Our target was a DUF5675 domain-containing protein from Prevotellaceae.

Target sequence: MTLSINQFYFSIFMEIIIYRRRFTRWGVDGTLVIKGTKVCNTIEHPERYLPAGDYEIAFVSIAKKSRKMPVILRKGQAVWEVGINSPCLKPGNGPMTLKYGCIILGKAVASGLVIHSQEYFDRLCERLRKASKKMECIKLRIIDWGSDDISIAF

Starting binder sequence: MSEKEKKIFEKRQEAFKKLQKVQLIILDEILSNNASDEEQEKINKIFDKKADEIIKNFFESLKQ

Predicted starting complex, target first:
């Protein structure tokens, strides 16, 4: 009984893993991976970032947005608790305007700096929406992996 | 470090400083105008073009 429930949830989900590689005053730099393959880089605010751990992502309507946003939910959080300040995946080029827990996607060029963020964000969102339409739960795991010596990526 | 490696390092640091300067200008534009999400998208595309140029110029400078 319990095994079949766990097998059901485990077999119907997509997992995104973010490996936080560097913590600097410019931001928290990471790598986003799906099924062992790097998809893009990430940046988080140097002070206002989520605790490492397990989360879920849901596309939620937020007031004044033209589309549903990929919101990051803590374990057990209900979608109706989401508001304008809820953490989400988003486009941008650096972390200093980020609200608590938000994560920018893009191509890293230096610590706390990404480019082409909109393209990476849109591409990932399309992939996640397809999983959601197939009733797959979208899981996010954030791991504090360790420090990286490279501060400039080019 | 060889003299060639030192010059490459200095050029890379110069490019990085240019990238940071553009990023700060973009940040100021977003904050000063209270830019909407749609406006930020347009501003960030301008940043992308400027960043691509700075990186391209760095690599071209290594061919001398």
């Amino acid at each position: 009984m319990t095994l079949s429930i766990n097998q059901f949830y485990f077999s119907i989900f997509m997992e995104i893993i973010i490996y936080r590689r560097r913590f600097t005053r410019w931001g928290v730099d990471g790598t986003l991976v799906i099924k062992g393959t790097k998809v893009c880089n990430t940046i988080e605010h140097p002070e206002r970032y989520l605790p490492a751990g397990d989360y879920e992502i849901a596309f939620v309507s937020i007031a004044k947005k033209s589309r549903k946003m990929p919101v990051i939910l803590r374990k057990g959080q209900a979608v109706w608790e989401v508001g304008i300040n809820s953490p989400c995946l988003k486009p941008g080029n650096g972390p200093m305007t980020l609200k608590y827990g938000c994560i920018i996607l893009g191509k890293a060029v230096a610590s706390g700096l990404v480019i082409h963020s909109q393209e990476y964000f849109d591409r990932l969102c399309e992939r996640l929406r397809k999983a959601s339409k197939k009733m797959e739960c979208i899981k996010l795991r954030i791991i504090d992996w360790g420090s990286d010596d490279i501060s400039i990526a080019f | 470090m060889s003299e060639k490696e030192k010059k490459i390092f200095e050029k890379r640091q110069e490019a990085f400083k240019k990238l940071q300067k553009v990023q700060l200008i973009i940040l100021d534009e977003i904050l000063s105008n209270n830019a909407s999400d749609e406006e930020q998208e347009k501003i960030n595309k301008i940043f992308d073009k400027k960043a691509d140029e700075i990186i391209k110029n760095f690599f071209e400078s290594l061919k001398q």

All structures and outcomes here were computed from predictions of the binding interface, not measured.

## Variant 1: F47Q

We begin with F47Q, which was predicted to impair binding. In the starting design, our first template, F47 on the binder's second helix rested against the target's N93, L113 and I115. With glutamine there, the binder could not be placed reliably. A polar amide was probably a poor substitute for a ring lying against leucine and isoleucine, and the template kept F47.

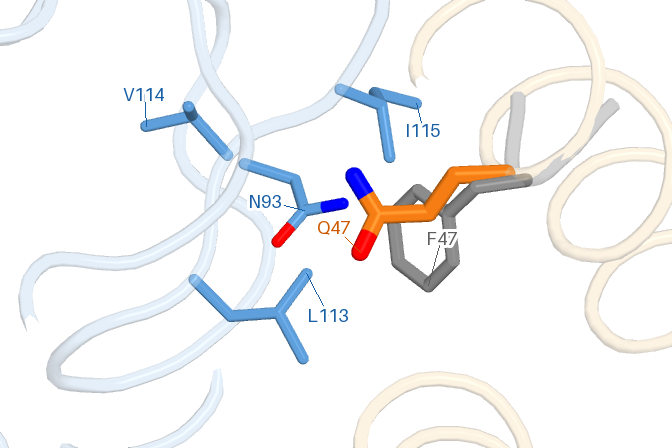
F47Q beside target N93, L113, V114 and I115, with the old side chain gray, the new one orange and target residues blue. These views use one predicted model apiece and draw its polar contacts as dashes; the text counts only contacts that most of the models share.

## Variant 2: Q23Y

Q23Y, on the first helix, gave a better predicted binder. The glutamine had touched target L113 and hydrogen-bonded to the backbone of G112. Tyrosine gave up that bond but lay against N93 and G94 as well as L113, suggesting that a broad ring suited this loop. On the second helix, binder D48 replaced N44 as the hydrogen-bond partner of target N93 and reached I115, while binder F47 lost touch with target L113. This variant became the template.

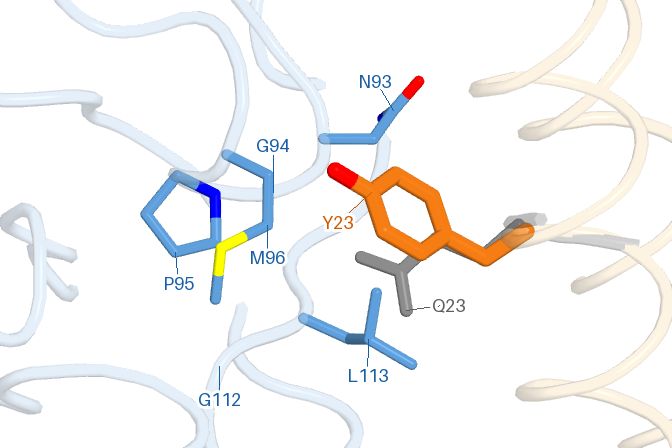
Q23Y among target N93, G94, P95, M96, G112 and L113.

## Variant 3: Y23L+F58Y

Next came Y23L+F58Y, a far poorer predicted binder. Leucine removed the ring lying on target N93, G94 and L113, while F58Y added a hydroxyl to a second-helix ring that had touched target F154. No trustworthy arrangement of the complex emerged, so we cannot apportion the loss between the edits. Neither was kept.

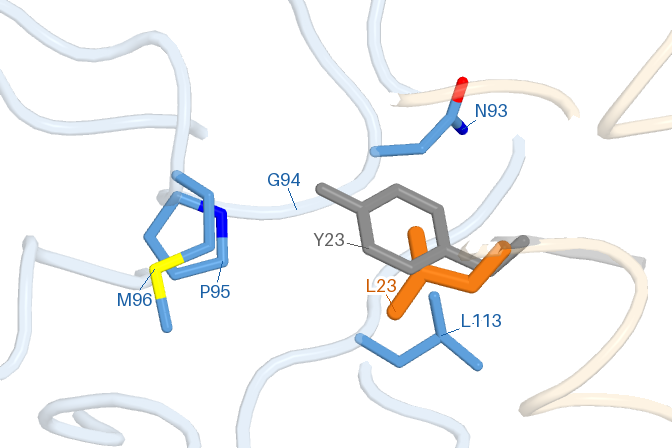
Y23L with target N93, G94, P95, M96 and L113.

## Variant 4: Q13L+F58M

Q13L+F58M was predicted to impair binding. On the first helix, Q13 had only grazed target I152, and leucine found no lasting partner. Methionine at 58 failed to hold the contact with target F154. Binder F9 picked up F154, but A15 lost it, and R12 lost both its hydrogen bond to that residue's backbone and its contact with target I152. Removing the ring may have unsettled this end of the interface, although that edit was never tried alone. The template stood.

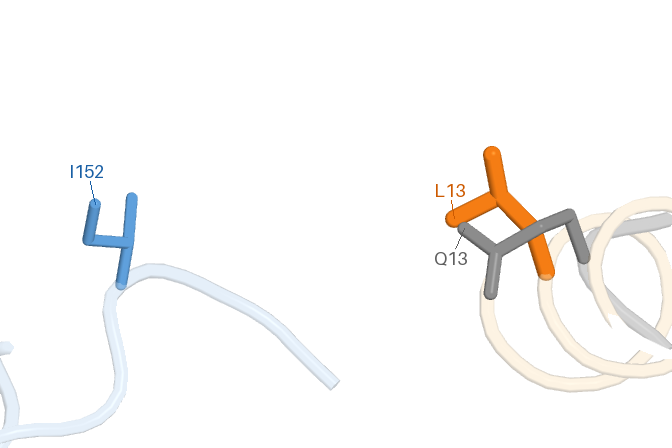
Q13L near target I152.

## Variant 5: Y23N

Y23N was predicted to impair binding severely and was dropped. Tyrosine had spanned target N93, G94 and L113, whereas asparagine left the binder's position uncertain. Because this edit came alone, it tells us that position 23 itself mattered. A short amide presumably could not cover the surface that the ring had covered.

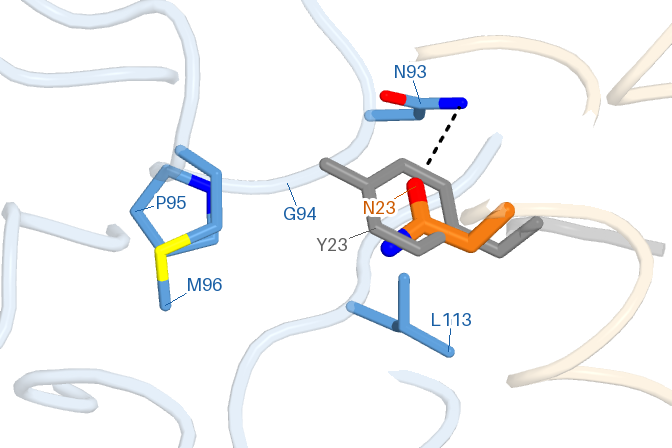
Y23N alongside target N93, G94, P95, M96 and L113.

## Variant 6: F47M

Back on the second helix, F47M produced a much poorer predicted binder. The template's phenylalanine sat against target N93 and I115, and no dependable complex was modelled with methionine. Recall that glutamine had also fared badly here. Methionine is hydrophobic, so the site seemed to need something more, perhaps a flat, rigid face. F47 stayed.

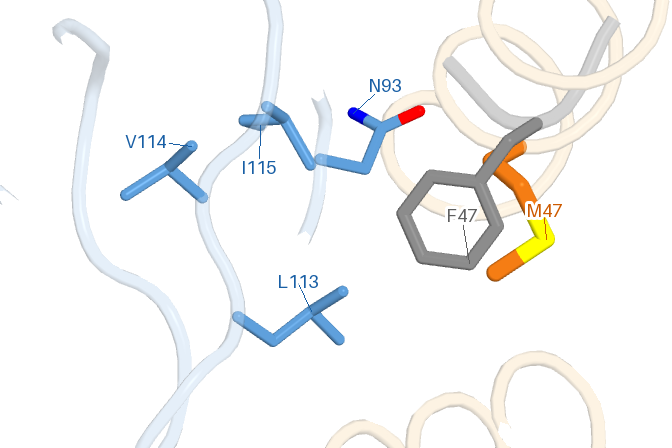
F47M with target N93, L113, V114 and I115.

## Variant 7: L27P+F47Y

With L27P+F47Y, predicted binding was greatly impaired. Binder L27 had leaned on target M96, and binder F47 on target N93 and I115, but the variant's contacts could not be established. Proline lacks a backbone amide hydrogen and may have disrupted the first helix. Tyrosine may equally have brought a hydroxyl into a place with no room for it. Both edits were discarded.

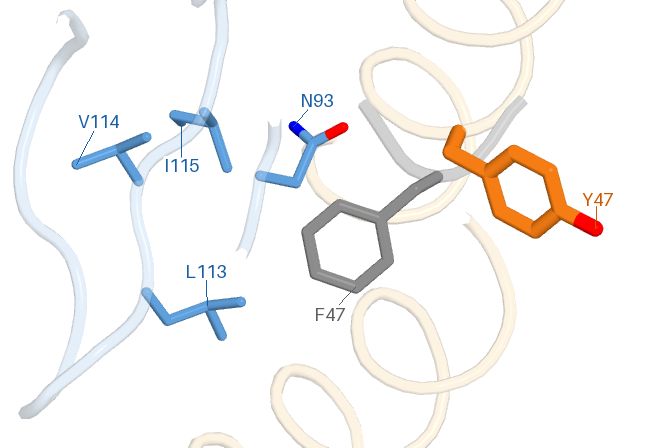
F47Y beside target N93, L113, V114 and I115.

## Variant 8: A15I+Q20H

A15I+Q20H, both on the first helix, was predicted to improve binding. Isoleucine touched target F154, just as alanine had. Position 20 changed more: where glutamine had only brushed target W26, histidine settled against W26 and L113 and hydrogen-bonded to the backbone of S111. Binder F16 and L19 also gained contact with target F154 and V109, respectively, while binder R12 left target I152.

Histidine, offering a ring and a polar group together, looked the likelier contributor, though this variant alone could not show that. Both edits entered the template.

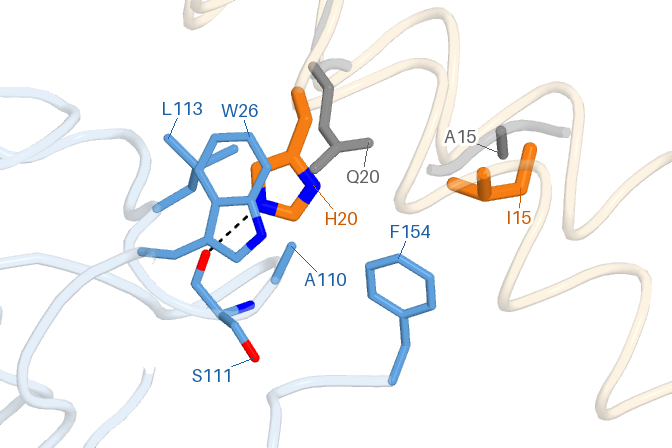
A15I+Q20H with target W26, A110, S111, L113 and F154.

## Variant 9: Y23L+D48N

Y23L+D48N made a far poorer predicted binder. In the template, Y23 now hydrogen-bonded to the backbone of target G94 in addition to its packing. Binder D48 bonded to target N93 and the H116 backbone, and lay against I115 and H116. The variant had no convincing placement and was set aside. Since every replacement of Y23 had gone badly, we cannot tell whether removing the charge at 48 added to the damage.

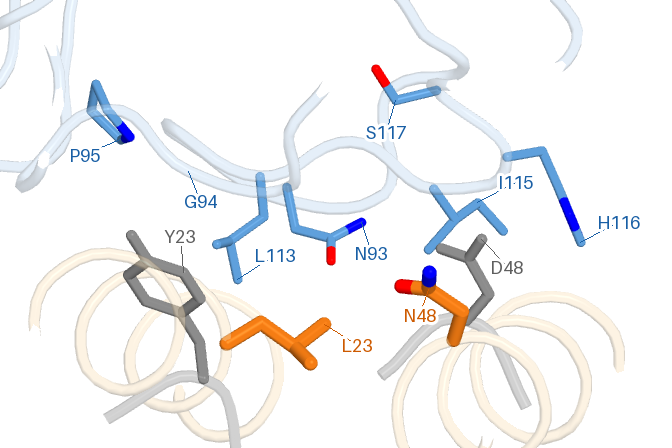
Y23L+D48N among target N93, G94, L113, I115 and H116.

## Variant 10: L31A+D52N

For L31A+D52N, the prediction was a large impairment of binding. L31, late in the first helix, had only skimmed target T97, whereas D52 on the second had hydrogen-bonded to target H116. That makes the lost carboxylate the more natural suspect, but the edits came together and the new complex was too uncertain to interpret. The template was unchanged.

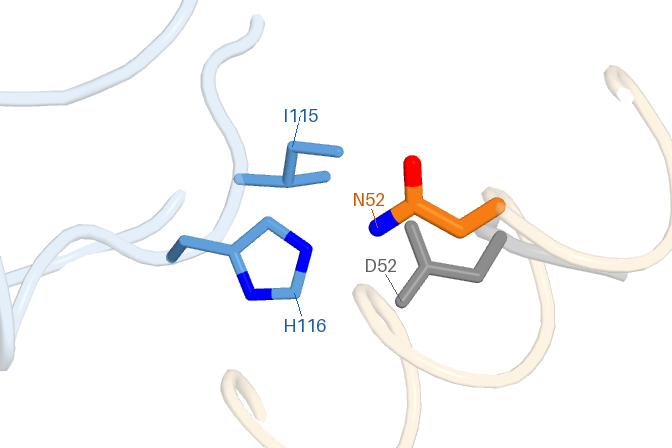
D52N next to target I115 and H116.

## Variant 11: H20M

H20M was a much poorer predicted binder than the template. Methionine still lay against target W26 and L113, and binder F16 now reached W26 too. But the hydrogen bond to the target's S111 backbone was gone, as was the bond from binder R12 to the backbone of target F154. Packing alone was apparently insufficient at position 20. Histidine, which had supplied both packing and a backbone bond, was retained.

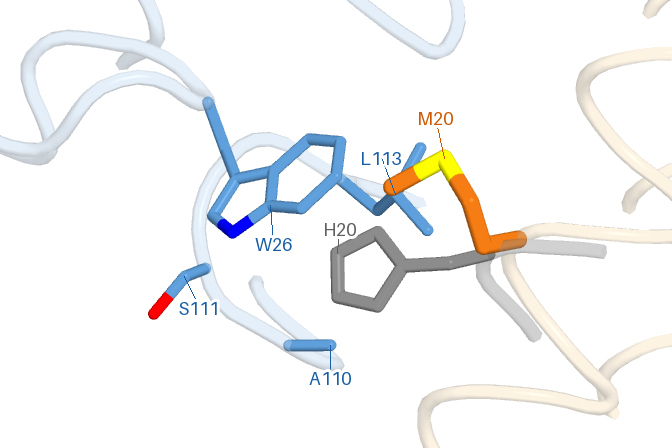
H20M with target W26, A110, S111 and L113.

## Variant 12: I15A

I15A, which restored the starting alanine, was predicted to improve binding. Isoleucine had touched target F154, while alanine did not do so consistently in this comparison. Farther along the helix, binder Y23 traded its contact with target N93 for packing on M96 and a hydrogen bond to that residue's backbone.

The local contacts do not explain the gain. Still, the extra bulk was evidently unnecessary, which points to Q20H as the useful half of the earlier pair. The new template carried A15 and H20.

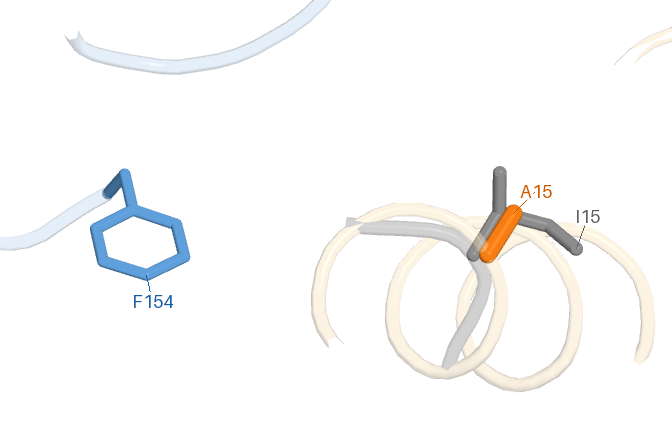
I15A near target F154.

## Variant 13: I43L+D52E

On the second helix, I43L+D52E yielded a better predicted binder. I43 had lacked a regular partner, and leucine just reached target N93. Glutamate kept the hydrogen bond that aspartate had made with target H116, and binder F47 regained target L113. The longer acid may have met the histidine more comfortably, or leucine may have adjusted the packing near F47. The edits were never separated, and both went into the template.

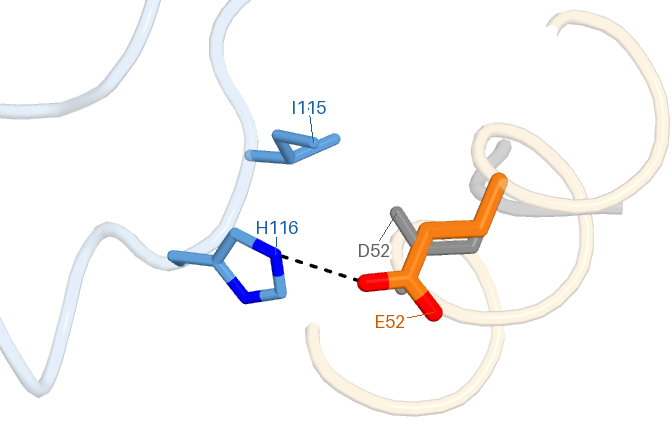
D52E beside target I115 and H116.

## Variant 14: E52N

E52N was predicted to impair binding sharply. The hydrogen bond to target H116 disappeared, leaving asparagine in faint contact with I115 and H116. Elsewhere, binder Y23 lost its bond to the backbone of target G94, and binder D37 lost its salt bridge to target K65. Aspartate is about the size of asparagine and had made the H116 bond, so the carboxylate probably mattered beyond simple reach. E52 remained.

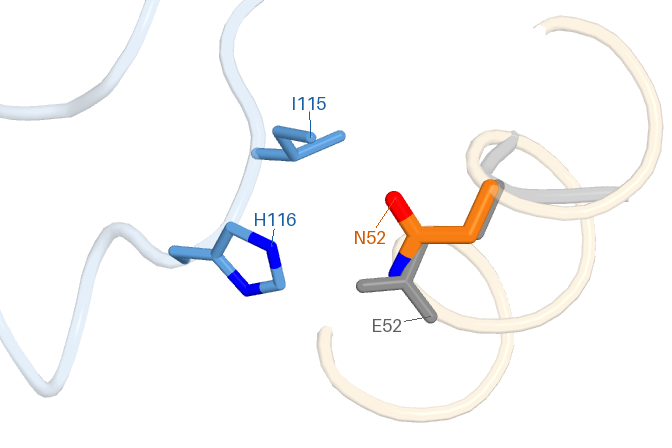
E52N with target I115 and H116.

## Variant 15: E41K

The charge reversal E41K left predicted binding about the same. Glutamate and lysine alike made only glancing contact with target Q118, so this second-helix position was probably too peripheral for its charge to count. The template kept E41.

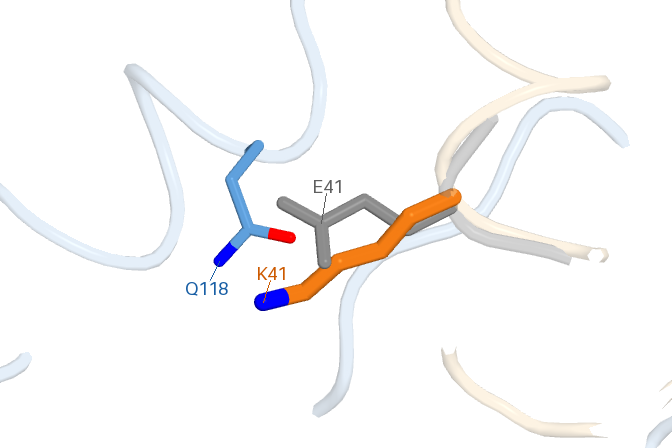
E41K near target Q118.

## Variant 16: F16I

F16I made little difference to predicted binding. On the first helix, phenylalanine had touched target A110 and F154, and isoleucine held on to F154 alone. A smaller hydrophobic side chain seemed adequate here, but it brought no clear advantage and was not carried forward.

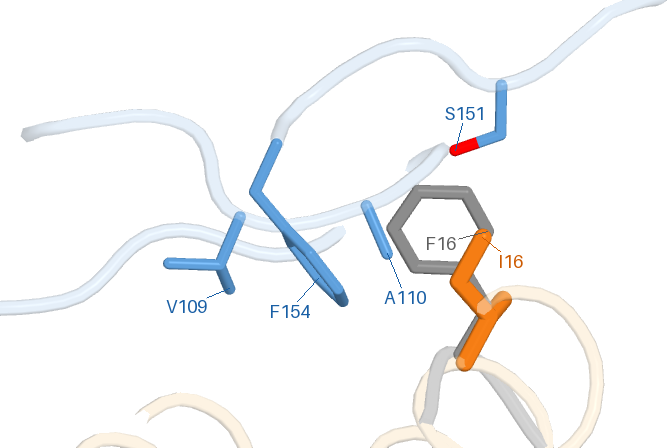
F16I among target V109, A110, S151 and F154.

## What the target wanted

The best design overall was variant 13, a far better predicted binder than the start, with a confidently modelled interface. It differed from the starting sequence by Q20H+Q23Y+I43L+D52E.

Final binder sequence: MSEKEKKIFEKRQEAFKKLHKVYLIILDEILSNNASDEEQEKLNKIFDKKAEEIIKNFFESLKQ

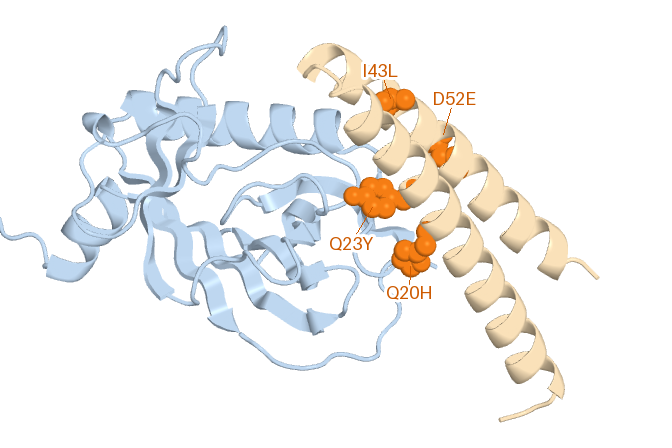
The final complex, with the target pale blue, the binder pale orange and the side chains that differ from the start as orange spheres.

So what should we take away? The predictions favored rings at the heart of the interface, particularly rings that could also bond to the backbone of the target's loops. Binder H20 lay on target W26 and L113 and bonded to S111. Binder Y23 covered target G94, M96 and L113 and bonded to G94 and M96. At binder position 47, plain phenylalanine was preferred against target N93, L113 and I115.

They also favored an acid at binder position 52, facing target H116, with glutamate alongside L43 the best combination tried. Binder D48 bonded to target N93 and the H116 backbone despite the like charge of nearby E119, and binder D37 paired with target K65, though neither was edited alone. Around target F154, the best design kept a hydrophobic lining of A15, F16, L19, I55, F58 and F59, with R12 supplying a hydrogen bond to the target's backbone.

The predictions argued against an amide at 23, 47 or 52, methionine in place of the ring at 20 or 47, and the bulk of isoleucine at 15. They left room for either charge at 41 and for a smaller hydrophobic side chain at 16.